Tuning a minibinder against a winged helix regulator

The starting design is a 69-residue minibinder set against a winged helix-turn-helix transcriptional regulator from Kitasatospora purpeofusca. Nothing here has been tested at the bench: every structure and every effect on binding is a model's prediction.

The target sequence: MTRSQAVKLDVCGVTAVVAVIDGKWKTSLLWLLEAGPQRPAEIRRRLPGLSEKVLTQALREMESDGLVHREVHDVLPLKTVYSLTDFGRRLSVALGPVSDLGHERLDRLTAERAEQAGRVGQVGQVGQVGQVESSAS

The starting binder: SKSREEIIREIRETAEEMEDFLESVKVEKLLLEADDNATEEDFERILSIKENGLEYYKEKFDELYSELQ

Backbone model:
């Protein structure tokens, strides 16, 4: 063993993981592919706002980073299916506690915004939180 | 011997499968466009795949609509 493992600020395990899930859609894609193999149209139907071009680029990057596997069934008609690799699946599981922490943060922000909306709607009166919106899905 | 409702369901399923197929073709074409090593033969091949698949679905829809009368 010729050298000890030195962790630089730009090359640590967490930084390496963040680098492969950066961007708007990659964590959503990991979560969606946990359910099993998906075709591109199936993915887009479940992720509104995700264009073909953005999806294709994200999947290409995730394949290059070893998170997903692209399988092309060259039968009539053509069928392309994406699934998680073993590494991608393990990463998705490892992000569970991170997701839990994130949900706690989002819950706090939601409560703060409801309090602010109630206070602004008060202008001397009780807020109108009930008219703001139903719970988001 | 299929019911009308069954035929209509098959038409909807076939339409969804065709959409899935077309999206797969678009993805493969986009990957070719990003591939520095892609050749004109590669693009002709993906076009041929698209045309063959569209013919397959046309024949399948023609059959289903004929059963519907």
């Amino acid at each position: 063993m010729t050298r000890s493992q030195a962790v630089k600020l730009d090359v640590c395990g967490v930084t390496a993981v963040v680098a492969v899930i950066d961007g708007k859609w990659k964590t959503s894609l990991l979560w969606l592919l946990e359910a099993g193999p998906q075709r591109p149209a199936e993915i887009r139907r479940r992720l509104p706002g995700l264009s073909e071009k953005v999806l294709t680029q994200a999947l290409r990057e995730m394949e290059s980073d070893g998170l997903v596997h692209r399988e092309v069934h060259d039968v009539l008609p053509l069928k392309t299916v994406y699934s998680l690799t073993d590494f991608g699946r393990r990463l998705s599981v490892a992000l569970g506690p991170v997701s839990d922490l994130g949900h706690e943060r989002l819950d706090r922000l939601t409560a703060e915004r409801a309090e602010q909306a109630g206070r602004v709607g008060q202008v001397g009166q009780v807020g109108q939180v009930g008219q703001v919106e139903s719970s988001a899905s | 011997s299929k019911s009308r409702e069954e035929i209509i369901r098959e038409i909807r399923e076939t339409a969804e499968e065709m959409e899935d197929f077309l999206e797969s073709v678009k993805v493969e074409k986009l990957l070719l466009e990003a591939d520095d090593n892609a050749t004109e033969e590669d693009f002709e091949r993906i076009l041929s795949i698209k045309e063959n698949g569209l013919e397959y679905y046309k024949e399948k829809f023609d059959e289903l609509y004929s059963e519907l009368q």

The binder's first helix makes most of the contacts. Its Glu16, Glu17, Asp20, Glu23 and Glu28 form salt bridges with target arginines, while Val27, Leu30 and Leu31 lie across the target's helices. Phe21 joins Ile49, Tyr56 and Tyr57 from the second helix around the target's Pro77 and Leu78 loop. Each mutant is made from the best design so far, the incumbent, and compared with it.

1. What do Glu23Met and Glu28Lys do together? The mutant is far less likely to bind, by the model, which finds no reliable placement for it. Binder Glu23 forms a salt bridge with the target's Arg44, and Glu28 another with Arg70. Methionine removes one charge and lysine reverses the other, so either could be responsible.

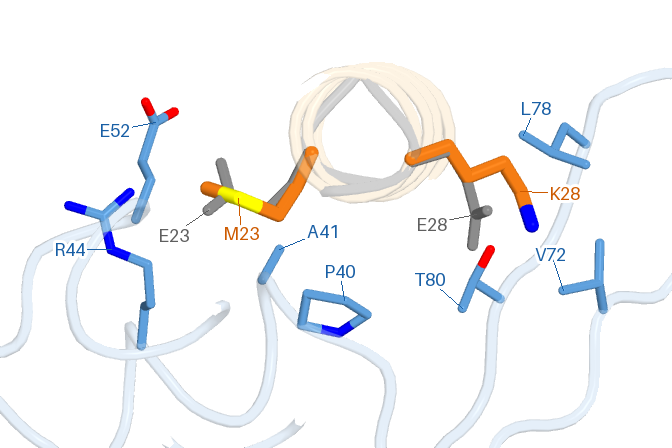
Glu23Met and Glu28Lys laid onto the earlier design's pose near target Arg44, Glu52 and Thr80, with old side chains gray, new ones orange and target residues blue. In every panel, a dashed line is a polar contact in that particular model; the discussion ignores those that don't recur across predictions.

2. How do Ile49Val and Gly53Ile fare in the second helix? Predicted affinity falls sharply, and the binder has no convincing pose. Its Ile49 rests against target Leu78, while Gly53 only grazes Leu76 and Pro77. Valine may fall short of the loop, or isoleucine may crowd a space that glycine leaves open.

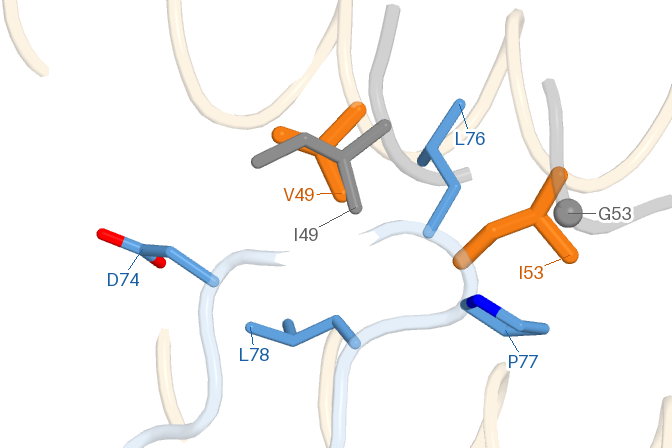
Ile49Val and Gly53Ile beside target Leu76, Pro77 and Leu78.

3. What happens with Lys26Ile? The binder is predicted to bind more tightly, and this mutant becomes the incumbent. Isoleucine gives up the lysine's salt bridge with target Glu52 but stays against that side chain, and binder Tyr56 gains contact with target Leu76. An exposed salt bridge competes with water and can be worth little, so a less flexible, nonpolar neighbour may serve better.

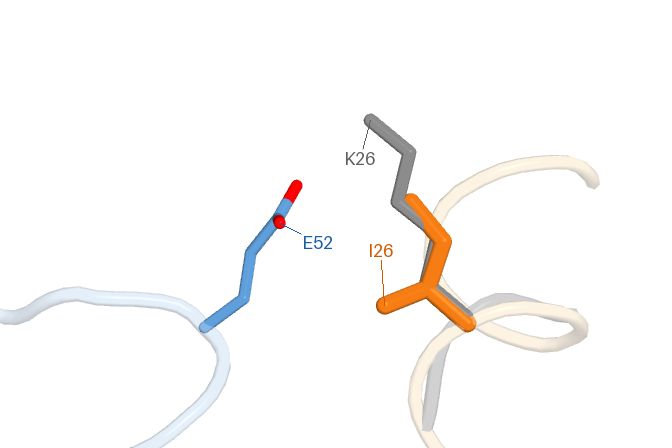
Lys26Ile next to target Glu52.

4. What comes of pairing Glu23Asp with Leu30Tyr? The model rates binding as much less likely and cannot settle on a pose. Aspartate shortens the side chain that reaches target Arg44, while tyrosine puts a large ring where leucine meets target Thr56. Lost reach and added bulk are both plausible causes.

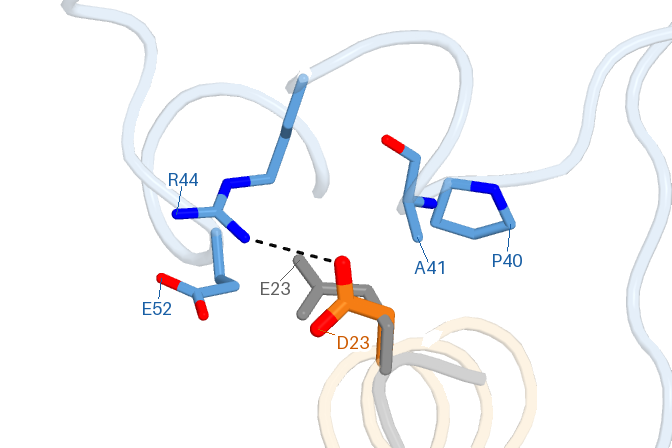
Glu23Asp among target Pro40, Ala41, Arg44 and Glu52.

5. How does the binder respond to Phe21Tyr and Ile46Leu? It is predicted to bind far more weakly. Tyrosine still lies against target Pro77 and Leu78, and position 46 merely loses a marginal contact with Leu78. Such small changes do not explain the drop, though the added hydroxyl might be poorly accommodated by the nonpolar loop.

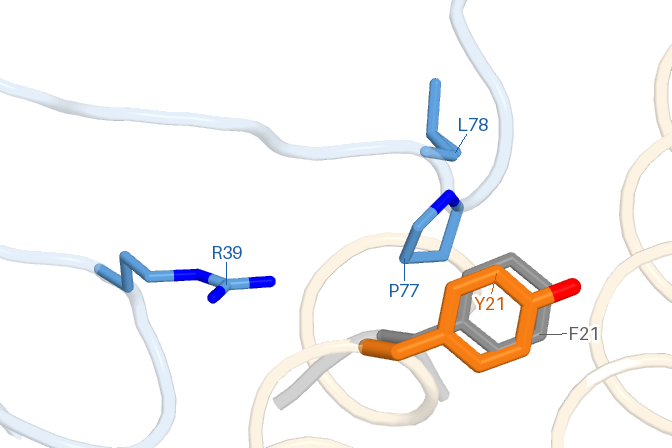
Phe21Tyr with target Arg39, Pro77 and Leu78.

6. What about Ser24Trp with Ile49Val? Predicted affinity drops steeply, leaving no dependable model of the complex. Binder Ser24 hydrogen-bonds to the backbone of target Thr80, a close approach that may leave no room for tryptophan. Ile49Val also appears in mutant 2, however, so it remains a suspect.

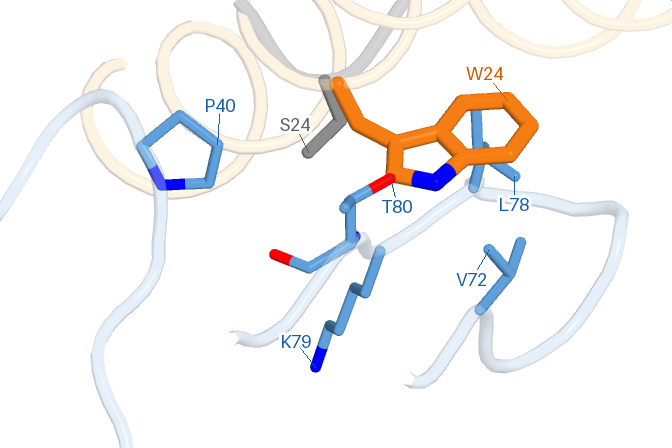
Ser24Trp laid onto the earlier design's pose, near target Pro40, Leu78, Lys79 and Thr80.

7. What does Glu23Asp do alone? The mutant is less likely to bind, by the model. Aspartate keeps the salt bridge with target Arg44 and the contact with Ala41, but no longer lies against Glu52, although that like charge stays close. Length therefore seems to matter as well as charge. The loss is milder than in mutant 4, suggesting that Leu30Tyr adds to the damage there.

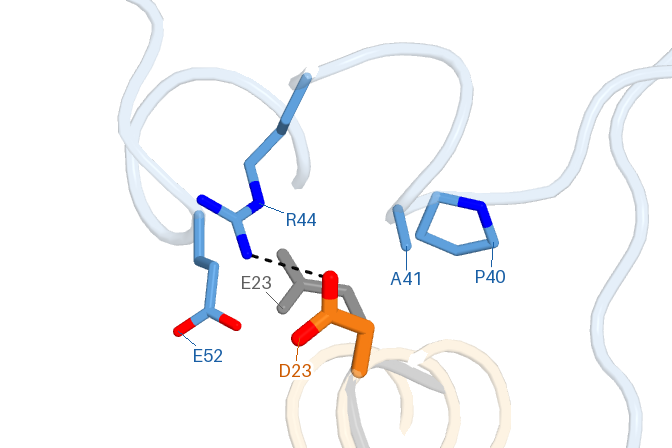
Glu23Asp with target Ala41, Arg44 and Glu52.

8. Where do Asp20Ile and Ile49Asp lead? Modelled binding becomes much weaker, with no trustworthy pose. Isoleucine cannot reproduce binder Asp20's salt bridge with target Arg39, and aspartate at 49 brings a charge to the greasy side chain of target Leu78. Each looks like a chemical mismatch, but their effects cannot be separated.

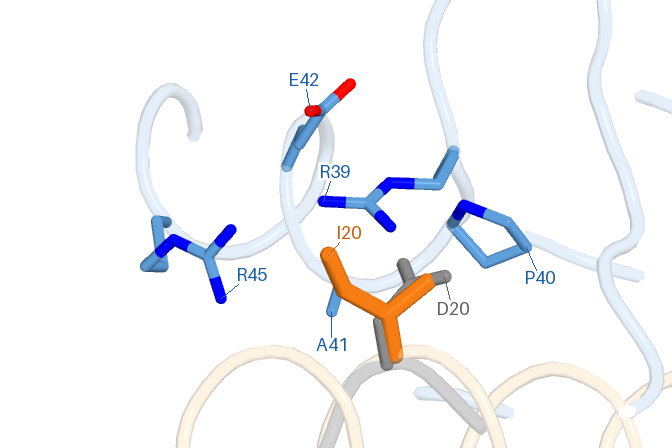
Asp20Ile laid onto the earlier design's pose, near target Arg39, Glu42 and Arg45.

9. What is the effect of Gly53Val? Predicted affinity falls. Where glycine just brushes target Leu76, valine presses against Pro77. Binder Phe21 picks up contacts with target Arg39 and Lys79, but Tyr56 loses Leu76. A branched side chain here may nudge the binder out of its fit around the loop, a reading that also suits the isoleucine in mutant 2.

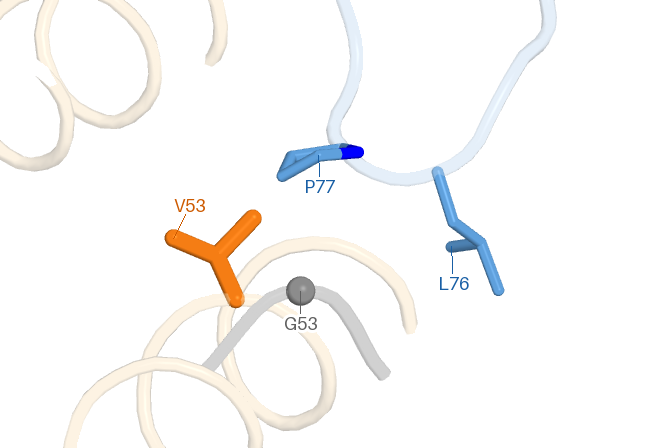
Gly53Val beside target Leu76 and Pro77.

10. How do Ser24Asp and Glu63Lys play out? Binding is predicted to tighten, and both substitutions pass into the new incumbent. Aspartate keeps serine's hydrogen bond to the target's Thr80 backbone, adds a salt bridge with Arg39 and touches Leu78. Binder Val27 gains target Thr56, while Glu19 loses a salt bridge with Arg45 and Glu28 its hydrogen bond to Thr80. Position 63 stays off the interface, making Asp24 the likelier contributor, though it is not tested alone.

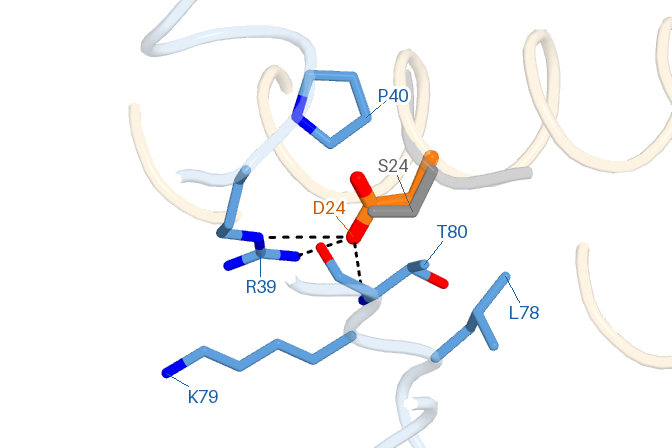
Ser24Asp with target Arg39, Leu78 and Thr80.

11. Does Asn52Glu make a difference? Predicted affinity holds about level, so the incumbent stays. The binder's asparagine has no lasting contact with the target, and glutamate only skims target Leu76. A charge at this edge apparently has little to gain or disturb.

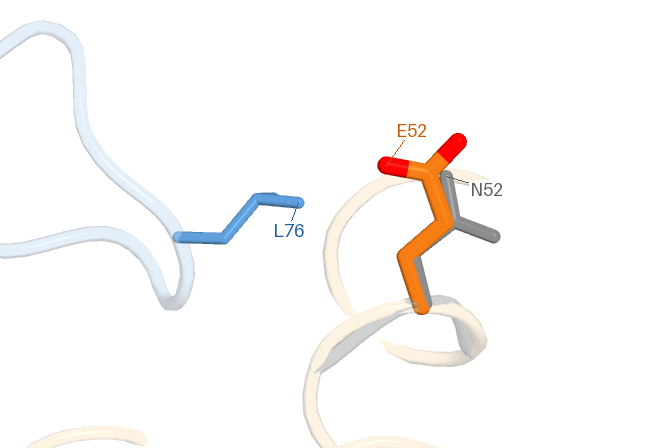
The binder's Asn52Glu near target Leu76.

12. What follows from Asp24Gln and Tyr57Ile? The mutant is predicted to bind much more weakly. Glutamine hydrogen-bonds to the target's backbone at Leu78 and Thr80, but its link to Arg39 is now a hydrogen bond instead of a salt bridge. Isoleucine still touches target Pro77, and binder Phe21 loses Leu78. The missing charge or the missing ring, a natural partner for proline, could account for the fall.

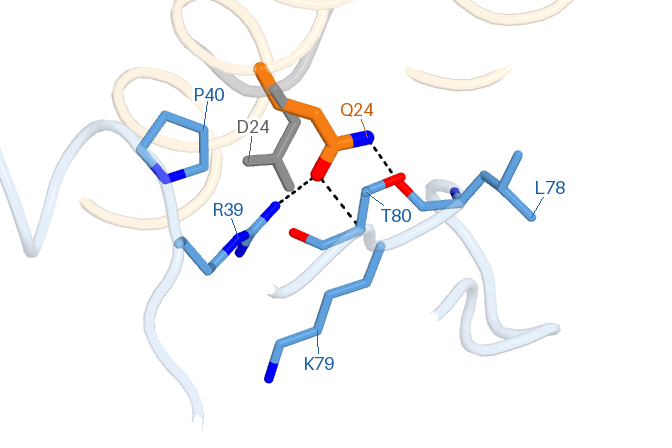
Asp24Gln with target Arg39, Leu78, Lys79 and Thr80.

13. What if Asp24Ser and Ile26Lys restore the starting residues? Predicted affinity falls a long way. Lysine recovers its salt bridge with target Glu52, and binder Glu28 its hydrogen bond to Thr80. Serine holds the Thr80 backbone but loses Arg39 and Leu78, and binder Val27 leaves target Thr56. Since Lys63 is still present, the earlier gains seem to rest mainly on positions 24 and 26.

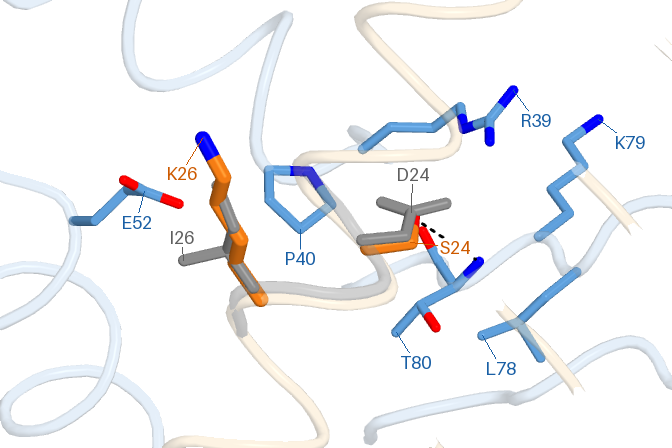
Asp24Ser and Ile26Lys with target Arg39, Glu52 and Thr80.

14. What do Asp20Asn and Val27His bring? The mutant is more likely to bind, by the model, and takes over as incumbent. Histidine keeps valine's contacts with target Pro40 and Thr56, reaches Leu59 and Tyr82, and hydrogen-bonds to Thr56 and Tyr82. Asparagine trades a salt bridge with target Arg45 for a hydrogen bond and removes a like charge near Glu42. Binder Glu19 regains Arg45, Glu23 settles against Arg44, and Asp24 shifts from Leu78 to Lys79. Either substitution, or both, could supply the gain.

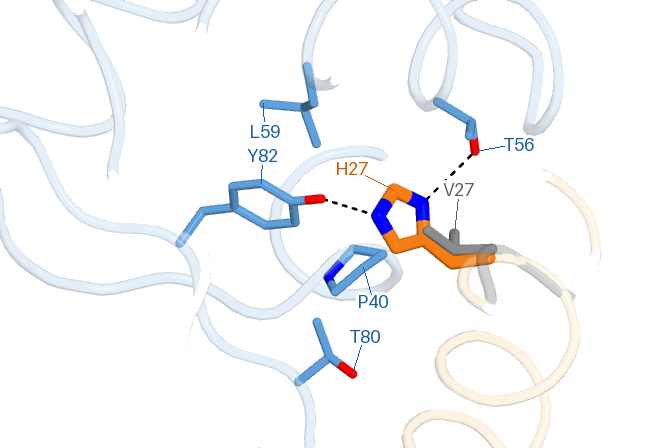
Val27His among target Pro40, Thr56, Leu59 and Tyr82.

15. How do Phe21Tyr and Glu23Leu compare with the incumbent? Binding is predicted to be far weaker. Tyrosine again keeps target Pro77 and Leu78, but leucine retains only Ala41, losing Pro40, Glu52 and the Arg44 salt bridge. Binder Glu16, Asp24 and Ile26 shed contacts too. The lost charge is a plausible cause, though Phe21Tyr also features in mutant 5.

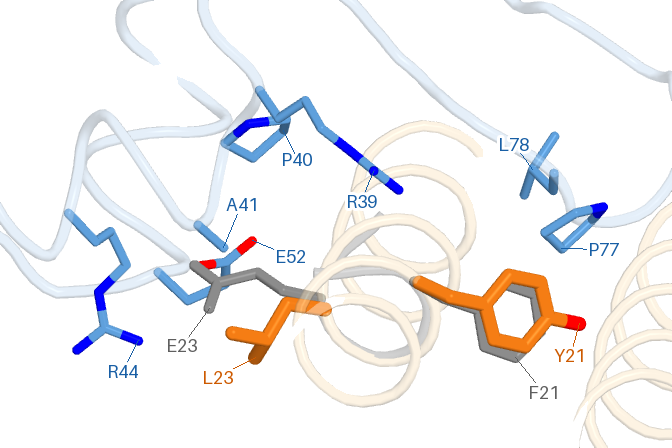
Phe21Tyr and Glu23Leu with target Ala41, Arg44, Pro77 and Leu78.

16. What results from Phe21Ile and Glu28Asp? The model sees a much smaller chance of binding. Isoleucine loses target Pro77 and Leu78 and only brushes Arg39. Aspartate keeps the Arg70 salt bridge but lacks the hydrogen bond to Thr80 that Glu28 makes in the incumbent. Binder Glu23 and Asp24 also sit less snugly, suggesting that one or both smaller residues loosen the wider interface.

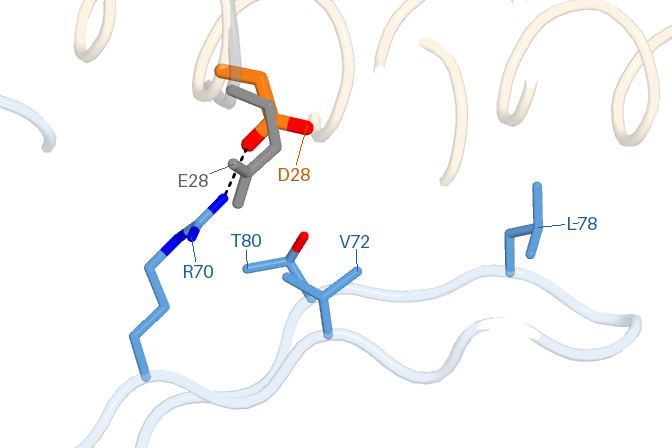
Glu28Asp near target Arg70 and Thr80.

17. Does Leu47Gln matter? Predicted binding is essentially unchanged, and the substitution is not kept. Neither side chain in the binder's second helix engages the target, which probably explains why a polar residue can stand in for a nonpolar one.

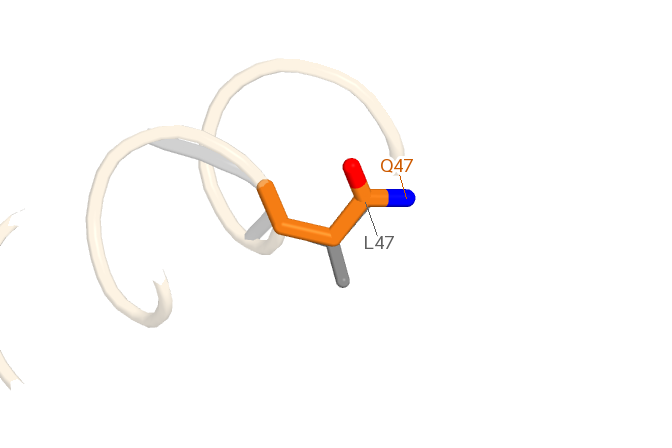
Leu47Gln, with no target residue close enough to be drawn.

18. What do Lys29Arg and Ile46Leu change? The mutant is about as likely to bind as the incumbent, by the model, and neither is carried forward. Binder position 29 stays clear of the target, and leucine grazes target Leu78 much as isoleucine does. Tolerance of Ile46Leu here points to Phe21Tyr as the likelier problem in mutant 5.

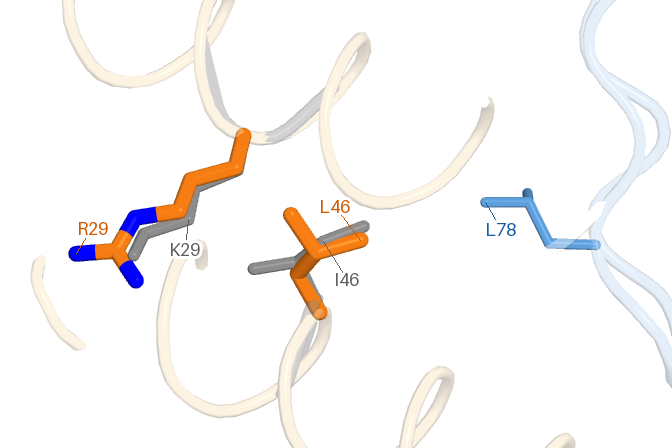
Ile46Leu and Lys29Arg, with target Leu78.

19. How do Glu17Gln and His27Phe perform? Predicted affinity plunges, and no credible pose emerges. Binder Glu17 has no persistent target contact in the incumbent, so suspicion falls on position 27. Phenylalanine is bulkier than histidine and cannot hydrogen-bond to target Thr56 or Tyr82. Valine cannot either, yet gives a stable pose, so a large ring without polar atoms may be the trouble.

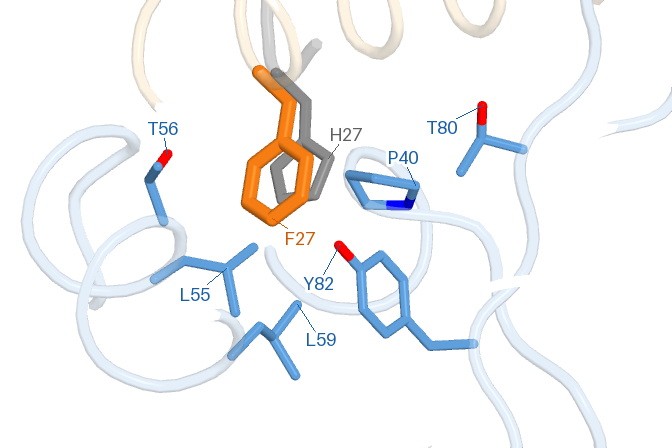
His27Phe among target Pro40, Thr56, Leu59 and Tyr82.

The best design overall is mutant 14, carrying Asp20Asn, Ser24Asp, Lys26Ile, Val27His and Glu63Lys. It is predicted to bind far more tightly than the start, with a confidently modelled interface.

Its sequence: SKSREEIIREIRETAEEMENFLEDVIHEKLLLEADDNATEEDFERILSIKENGLEYYKEKFDKLYSELQ

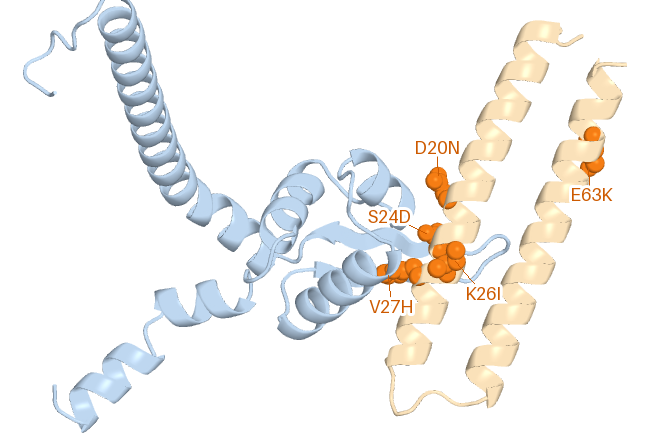
The whole final complex, with the target pale blue, the binder pale orange and side chains that differ from the start as orange spheres.

The predictions favor a first helix that meets the target's arginines with well-placed acids: Glu16 and Glu19 at Arg45, Glu23 at Arg44, Asp24 at Arg39 and Glu28 at Arg70. Asp24 also holds the target's Thr80 backbone. Near the target's own acids, neutral side chains do well, with Ile26 against Glu52 and, less certainly, Asn20 near Glu42.

At binder position 27, the favored design has a compact polar ring that hydrogen-bonds to target Thr56 and Tyr82, with Leu30 and Leu31 covering the neighbouring helix surface. The target's Leu76 to Leu78 loop appears to want nonpolar and aromatic partners, supplied by Phe21, Ile49, Tyr56 and Tyr57, with Gly53 leaving it room.

The clearest things to avoid, by the model, are shortening Glu23 and putting a branched residue at 53. Paired substitutions also caution against replacing Phe21 or Ile49, removing the acids at 23, 24 or 28, and placing large aromatics at 24, 27 or 30. Binder positions 29, 46, 47 and 52 accept the replacements tried with little predicted effect, at least in the later designs.